Target, a 3-hydroxylacyl-ACP dehydratase from Burkholderiales: MLNPPINIASLIPHQGAMCLLERVLEWDATRIRCSAISHRDPQHPLRTAAGLPAACGIEYAAQAVAVHGGLLAPQAGAPESAPIAGYLANARDVSWNVDRLDDLSGELAVEAEQLISEGGRSIYAFSLSHAGEIVMQGRVAVSLNFADQGTTAGGAA

Starting binder, a 92-residue minibinder: MSEIEKIAEIFKKEAEKFDDDDDDFIYAVAKRKKDGDGYALFMKLKNPKNSEEIVKVLKRKAKKYPKNYKIKLYFKEYDGILYILLEIQKKR

Modelled complex:
């Protein structure tokens, strides 16, 4: 039996046009790969008069990481729900080589791989690609503060 | 920390003054590979105290750097979130 389709909108807090990802292509315990076409949408919420700035790629990465966290939550015994705690605390070592995302005519591939996961914090390496070429890459740190435990219990596992 | 990265940190710290005790402040400082020392700051603030004042303060701050840097500063609001996109590139 094939796995059911993944409903991205149910796994992130963003709704409507701000749900930037199209589908989950593959995932496992440490990685996720998604596609997106929203960068071509003239109604993209972050689109400016000059187009969609390349820095917006960071939000695509953040959403992919949030989706991955939501997919992992049932495996760790957490309830299946859209995470409130998909806080992207920061990004670092981020680089990019295009001026605008709306110039990219095909789908974006958004990939994220969990490098470290300790005490409710995770670091992911991410990349955005178009036509087989990386257009943005870096690392993002996620603070996983689940809504059911409004207070962090401390640093030890 | 490079000079451009320090500038991006100044904008980040200014925006942080308007964040309440909500944990929804997200930022990134990024280095552009294609054109050398280009940097970007992407920030999002959930339900900021005074988005008009944030915009005014950051626009005023950006005016301090036009001699040495090309600065592009964008603001978008969607569904209660203020997105702030800053691109800084050293002039040739």
């Amino acid at each position: 039996m094939l796995n059911p389709p993944i409903n991205i909108a149910s796994l992130i807090p963003h709704q409507g046009a701000m749900c930037l990802l199209e589908r989950v292509l593959e995932w496992d315990a440490t990685r996720i790969r998604c596609s997106a076409i929203s960068h071509r949408d003239p109604q993209h919420p972050l689109r400016t008069a000059a187009g969609l700035p390349a820095a917006c790629g960071i939000e695509y990465a953040a959403q992919a990481v949030a989706v991955h966290g939501g997919l992992l939550a049932p495996q760790a015994g957490a309830p299946e729900s859209a995470p409130i705690a998909g806080y992207l605390a920061n990004a670092r070592d981020v680089s990019w080589n295009v001026d605008r995302l709306d110039d990219l005519s095909g789908e974006l591939a958004v990939e994220a791989e969990q490098l470290i996961s300790e005490g409710g914090r995770s670091i992911y390496a991410f990349s955005l690609s178009h036509a087989g070429e990386i257009v943005m890459q870096g690392r993002v740190a996620v603070s996983l503060n689940f809504a059911d435990q409004g207070t962090t219990a401390g640093g030890a596992a | 920390m490079s000079e451009i990265e320090k500038i991006a940190e100044i904008f980040k710290k200014e925006a942080e003054k308007f964040d309440d005790d909500d944990d929804d402040f997200i930022y990134a400082v990024a280095k552009r590979k294609k054109d050398g020392d280009g940097y970007a700051l992407f920030m999002k603030l959930k339900n900021p105290k005074n988005s008009e004042e944030i915009v005014k303060v950051l626009k005023r701050k950006a005016k301090k750097y036009p001699k040495n840097y090309k600065i592009k500063l964008y603001f978008k609001e969607y569904d209660g979130i203020l997105y702030i996109l800053l691109e800084i590139q050293k002039k040739r």

The site combined a target strand around Asn90 and Ala91, a loop from Val94 to Asp99, a helical patch including Ile58 and Glu59, and loops bearing His14, Met18 and Leu46. The binder met it with four strands, the first hydrogen bonded to the target backbone. Structures were predicted and binding outcomes inferred from them, with nothing measured. Each mutant was compared with the template, the best design up to that point.

D23Y+Y83A gave a predicted loss. Binder Tyr83 had rested against target Met18 and Leu46, whereas alanine only grazed Leu46, and binder Tyr78 lost its hydrogen bond to the target Ala17 backbone. The new tyrosine at 23 found no lasting partner. Stripping cover from a hydrophobic patch was a plausible cause, though the swaps were not separated.

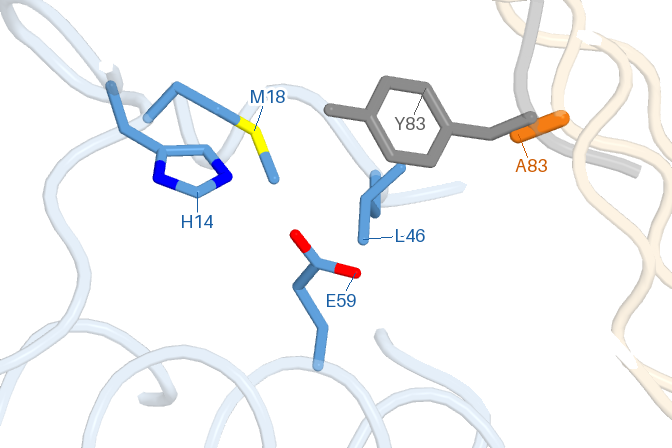
Y83A near target Met18 and Leu46, with the old side chain in gray, the new one in orange and target residues in blue. These views use one predicted model apiece and draw its polar contacts as dashes; the text follows the consensus of the predictions, so the two can differ.

K34L+Y83E was strongly disfavored by the calculation. The binder could not be placed reliably, so no new contacts could be read. Binder Lys34 had touched target Asn97, and Tyr83 had covered target Met18 and Leu46. A carboxylate would be costly to bury against that nonpolar pair, which may explain the result.

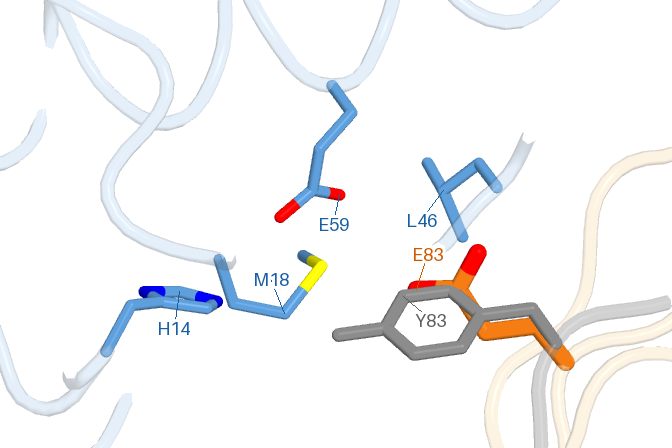
Y83E with target His14, Met18, Leu46 and Glu59.

I26M+A28V+Y74E left the prediction about level. Binder Met26 brushed target Tyr87 and Leu88, while Val28 lacked alanine's contacts with target Ile58 and Ala91. Binder Glu74 kept target Thr48 but let go of Pro53, as did binder Leu85. These contacts appeared to be negotiable.

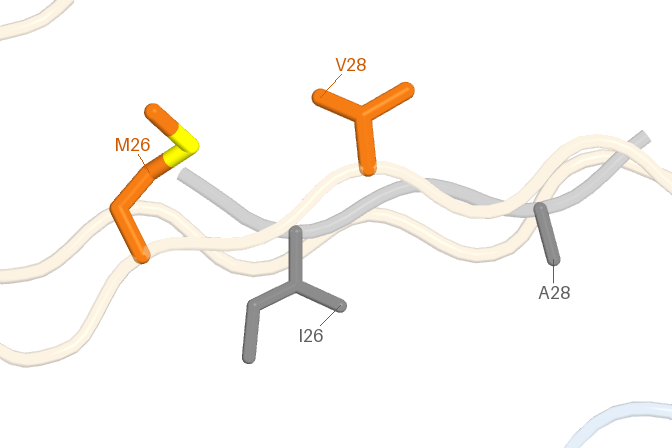
I26M and A28V, with the old binder laid onto the new pose and no target residue close enough to draw.

A30M+F75A+E77K produced a predicted gain and became the template. Binder Ala30 had touched target Val94 and Trp96; methionine kept both and reached Ala55 and Ile58, its long, flexible side chain spanning the hydrophobic surface between loop and helix. The pose shifted, bringing binder Lys44 against target Glu59 and binder Leu85 against target Ala55. Positions 75 and 77 had no stable target contact before or after, making Met30 the likeliest contributor.

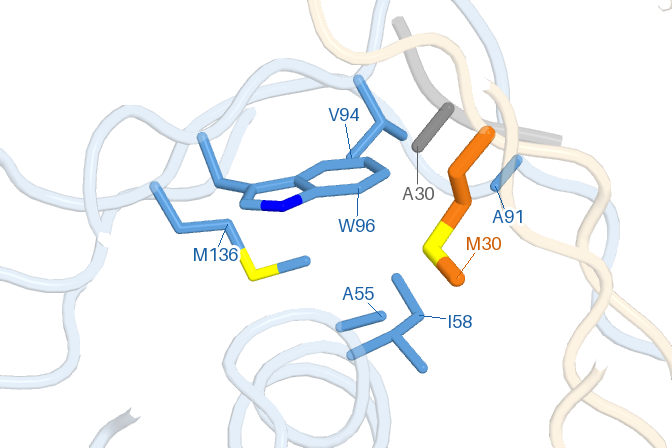
A30M among target Ala55, Ile58, Ala91, Val94, Trp96 and Met136.

The calculation disfavored M30A+K34D. Back at alanine, binder position 30 no longer reached target Ala55 and Ile58, and Asp34 dropped the contact with target Asn97. Binder Ala28 settled against target Ile58 and Ala91, apparently without making up the difference.

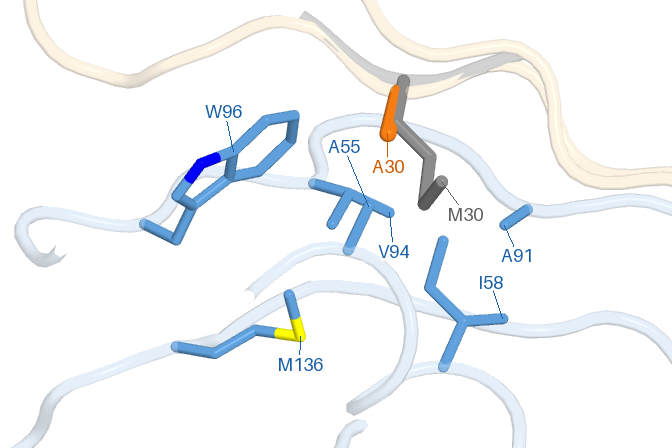
M30A with target Ala55, Ile58, Val94 and Trp96.

D23S+A28V+L73Y also came out as a predicted loss. Binder Val28 sat more firmly against target Ala91 than alanine had, while Ser23 gave up only a faint touch on target Gly155. Binder position 73 stayed off the interface. The contacts did not explain the decline.

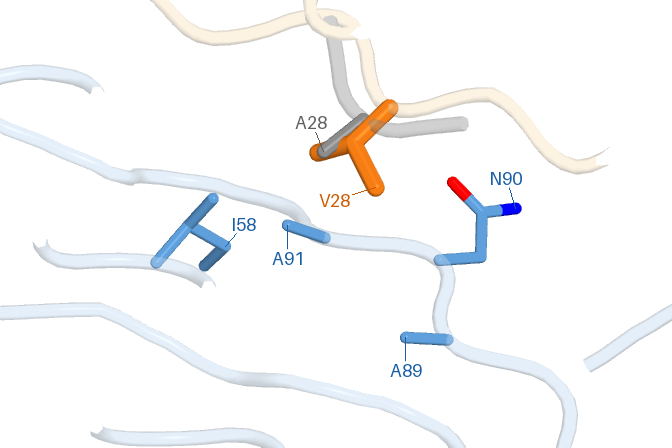
A28V beside target Ile58, Ala89, Asn90 and Ala91.

M30A+G38Q made little predicted difference. Binder Ala30 again fell short of the target helix, and binder Phe42 and Leu85 lost target Leu46 and Ala55, respectively. However, binder Gln38 lay against target Trp96, which glycine had not reached, and binder Lys31 gained a backbone hydrogen bond to that tryptophan. A firmer hold on the loop may have offset the missing methionine.

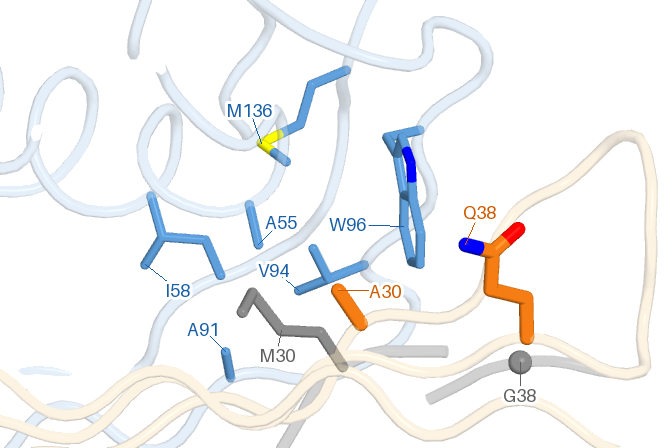
M30A and G38Q, with target Ala55, Ile58, Val94 and Trp96.

With K34D+L85I, the calculation was essentially unmoved. This time binder Asp34 stayed against target Asn97, so lysine was not required for that contact. Binder Ile85 retained target Pro53 but not Ala55. Binder Ile26 gained target Tyr87 and the Lys31 backbone bond to target Trp96 appeared again, while binder Lys44 fitted less closely against target Glu59.

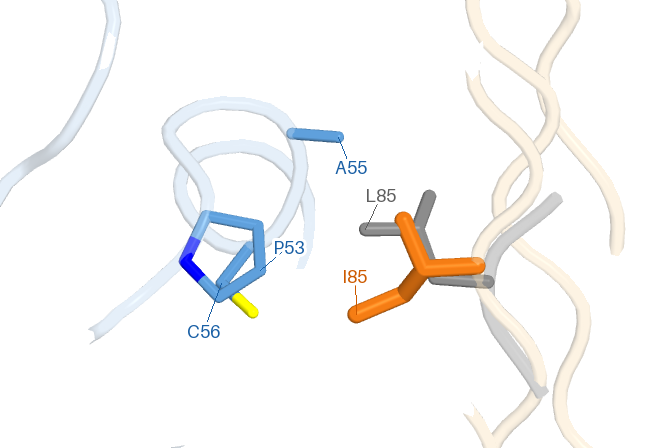
L85I next to target Pro53, Ala55 and Cys56.

R32A+K76R brought a large predicted loss. Binder Arg32 had lain against target Trp96 and formed a salt bridge with target Asp99; alanine only skimmed the loop. Binder Arg76 preserved the hydrogen bond to the target Arg47 backbone and the contact with Leu46, trading Thr48 for Pro45. Since that swap was conservative, losing both charge and reach at 32 seemed the likelier cause.

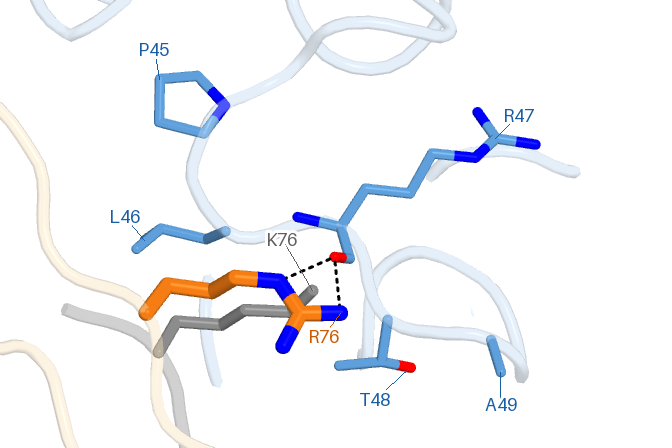
K76R along target Pro45, Leu46, Arg47, Thr48 and Ala49.

For I26V+L73Y, the result was a predicted loss. The shorter binder Val26 touched target Tyr87 in place of Ala89, and binder Lys44 eased away from target Glu59. Tyr73 again had no stable target contact. It had now appeared in two disfavored mutants, so an effect on the binder's own fold was possible but unproven.

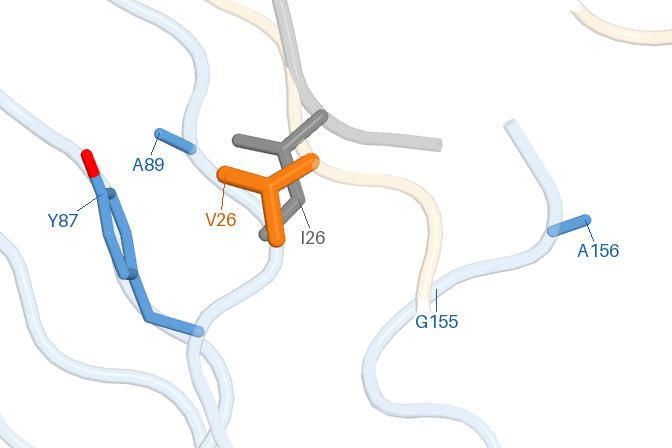
I26V with target Tyr87, Ala89, Gly155 and Ala156.

R32K+F42L was disfavored by the calculation. Binder Lys32 reproduced arginine's contact with target Trp96 and its salt bridge to Asp99. Binder Phe42, however, had nestled against target Leu46, Cys56 and Ile58, whereas leucine made only glancing contact with Ala55 and Ile58. This suggested that the hydrophobic surface needed the broad ring, although a cost from lysine could not be excluded.

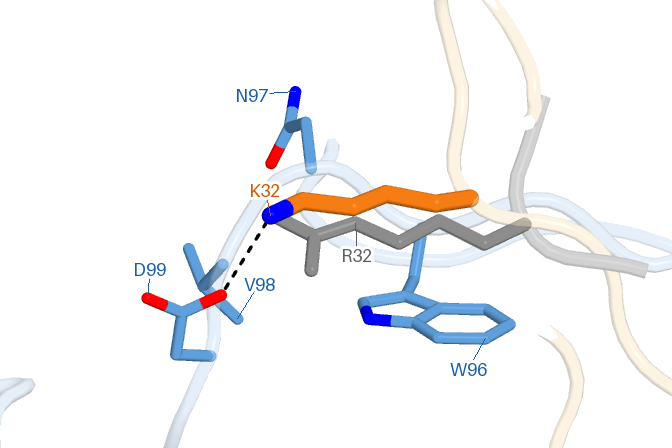
R32K beside target Trp96, Asn97, Val98 and Asp99.

A predicted loss followed Y78M+Y83F. Binder Tyr78 had hydrogen bonded to the target Ala17 backbone while touching Met18 and Pro45; methionine, lacking the ring and hydroxyl, kept only Pro45. Binder Phe83 held both target Met18 and Leu46, which pointed toward position 78. Binder Lys76 also lost target Leu46, while binder Tyr27 gained a backbone bond to target Ala89.

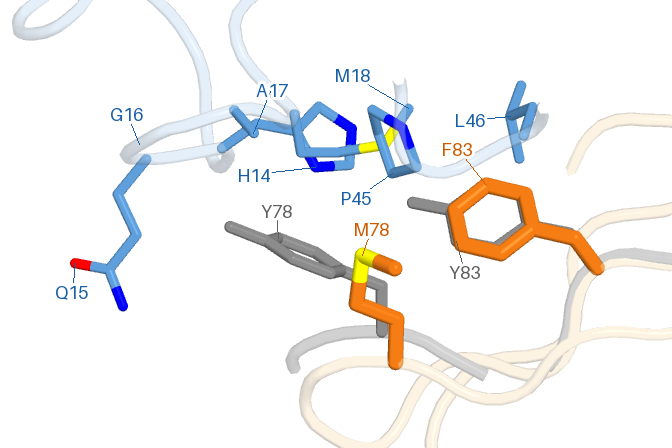
Y78M and Y83F near target Ala17, Met18, Pro45 and Leu46.

G38Q+L85I was favored by the calculation and became the template. Binder Gln38 only brushed target Trp96, and Ile85 kept target Pro53 while releasing Ala55. Elsewhere, binder Lys31 formed its backbone bond to target Trp96 and binder Arg32 reached target Asn97. Each swap had appeared in a neutral mutant, alongside M30A or K34D, which may have masked a benefit. Better seating on the loop was a plausible explanation, with neither swap isolated.

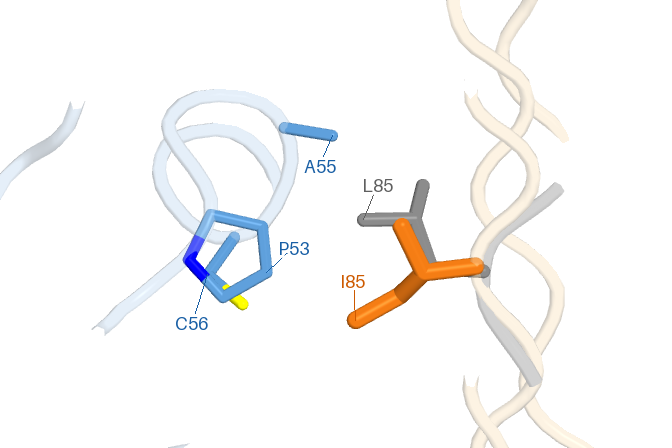
L85I with target Pro53, Ala55 and Cys56.

F25Y+G36P yielded a predicted gain and was carried forward as the template. Binder Phe25 had made backbone bonds to target Tyr87 and Ala89; tyrosine kept the latter and leaned against target Leu88. Binder Pro36, like glycine, had no lasting target contact, but may have stiffened its loop. Nearby, binder Lys33 took over from Arg32 in touching target Asn97. Either swap could have been responsible.

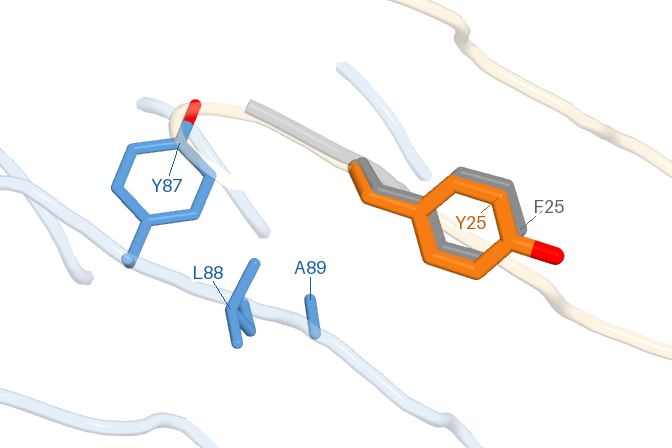
F25Y against target Tyr87, Leu88 and Ala89.

D23S+I26V+M30A registered as a predicted loss. Binder Ser23 shed light contacts with target Tyr87 and Leu88, Val26 kept target Ala89 but lost Tyr87, and Ala30 again surrendered target Ala55 and Ile58. All three side chains had shrunk, and a new contact between binder Ala28 and target Ala91 apparently did not compensate.

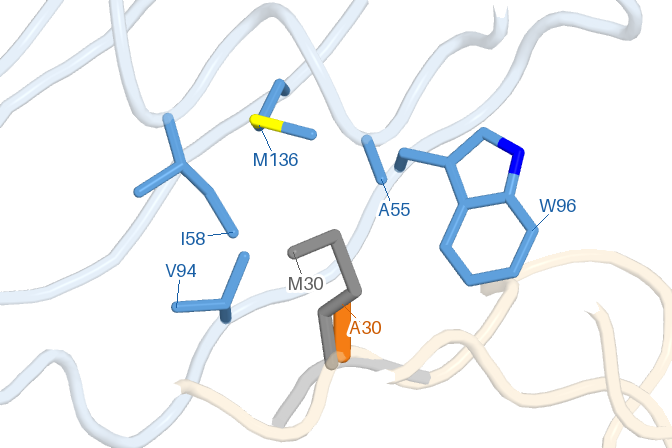
M30A facing target Ala55, Ile58, Val94, Trp96 and Met136.

A28I+Y83I+I85V was neither favored nor disfavored. Binder Ile28 traded target Ile58 for Ala91 and Val94, Ile83 kept target Leu46 but lost Met18, and Val85 moved from target Pro53 to Ala55. Binder residues 25 and 27 lost their backbone bonds to the target strand, while binder Ile26, Met30 and Phe42 gained target Leu88, Met136 and Glu59, respectively. Side-chain packing may have replaced what the strand pairing had provided.

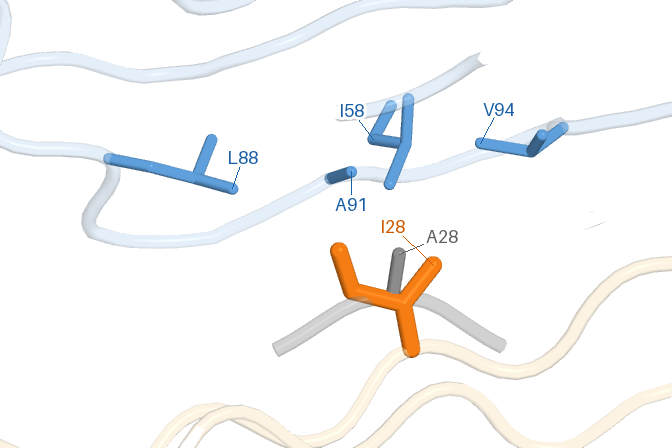
A28I among target Ile58, Leu88, Ala91 and Val94.

D22P+Y27V+A28V showed no clear predicted change. Binder Pro22 lost a faint touch on target Leu88, Val27 lacked tyrosine's backbone bonds to target Ala89 and Ala91, and Val28 added Ala91 to its contact with target Ile58. Binder Tyr25 and Lys44 lost hydrogen bonds to target Ala89 and His14, and binder Ile26 exchanged target Tyr87 for Leu88. Binder Met30 again reached target Met136, so added packing may once more have balanced the losses.

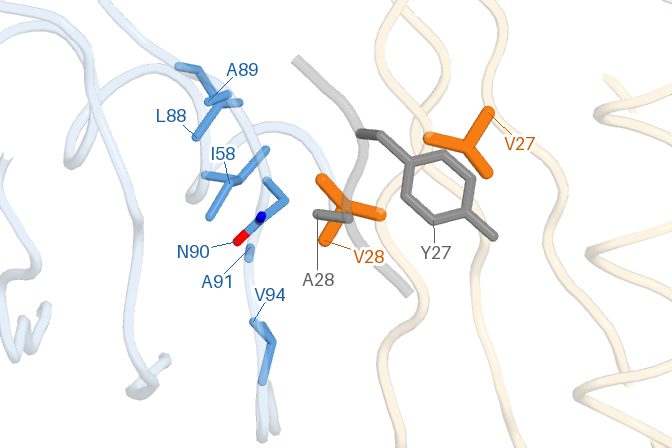
A28V and Y27V near target Ile58, Ala89, Asn90 and Ala91.

The best design carried F25Y+A30M+G36P+G38Q+F75A+E77K+L85I. It had a confidently modelled interface and a large predicted gain over the start.

Final binder: MSEIEKIAEIFKKEAEKFDDDDDDYIYAVMKRKKDPDQYALFMKLKNPKNSEEIVKVLKRKAKKYPKNYKIKLYAKKYDGILYIILEIQKKR

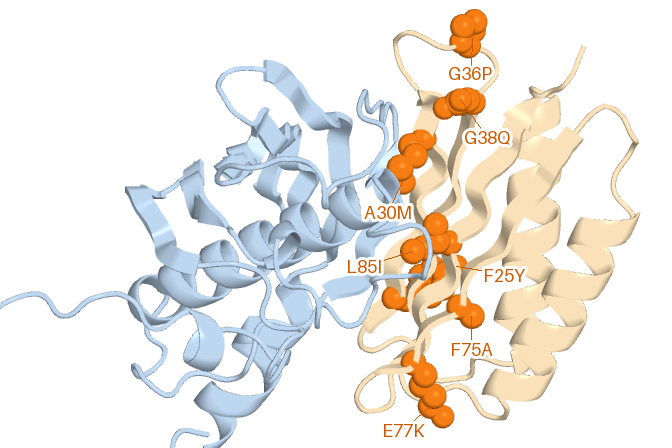
The whole final complex, with the target in pale blue, the binder in pale orange and side chains that differ from the start as orange spheres.

Because swaps came in groups, the preferences at single positions remained inferences. The predictions favored a hydrophobic center, with a long methionine at binder position 30 spanning target Ala55, Ile58, Val94 and Trp96, and an aromatic ring at binder 42 against target Leu46 and the helix. On one flank they favored a long, positive side chain at binder 32 for target Trp96 and Asp99, with backbone bonds from binder 31 and 33 to the same loop. On the other they favored tyrosine at binder 78, bonded to the target Ala17 backbone, and a sizeable nonpolar residue at binder 83 over target Leu46. Binder lysines 44 and 76 supplied polar links to target Glu59 and the Arg47 backbone. Tyr25, Pro36, Gln38 and Ile85 in the binder were favored in combination, while positions 27, 28 and 74 tolerated change.

The predictions argued against shrinking binder positions 30, 32 or 42, removing the tyrosine at 78, or placing alanine or an acidic residue at 83. Ser23, Val26 and Tyr73 in the binder also appeared only in disfavored mutants, for less clear reasons.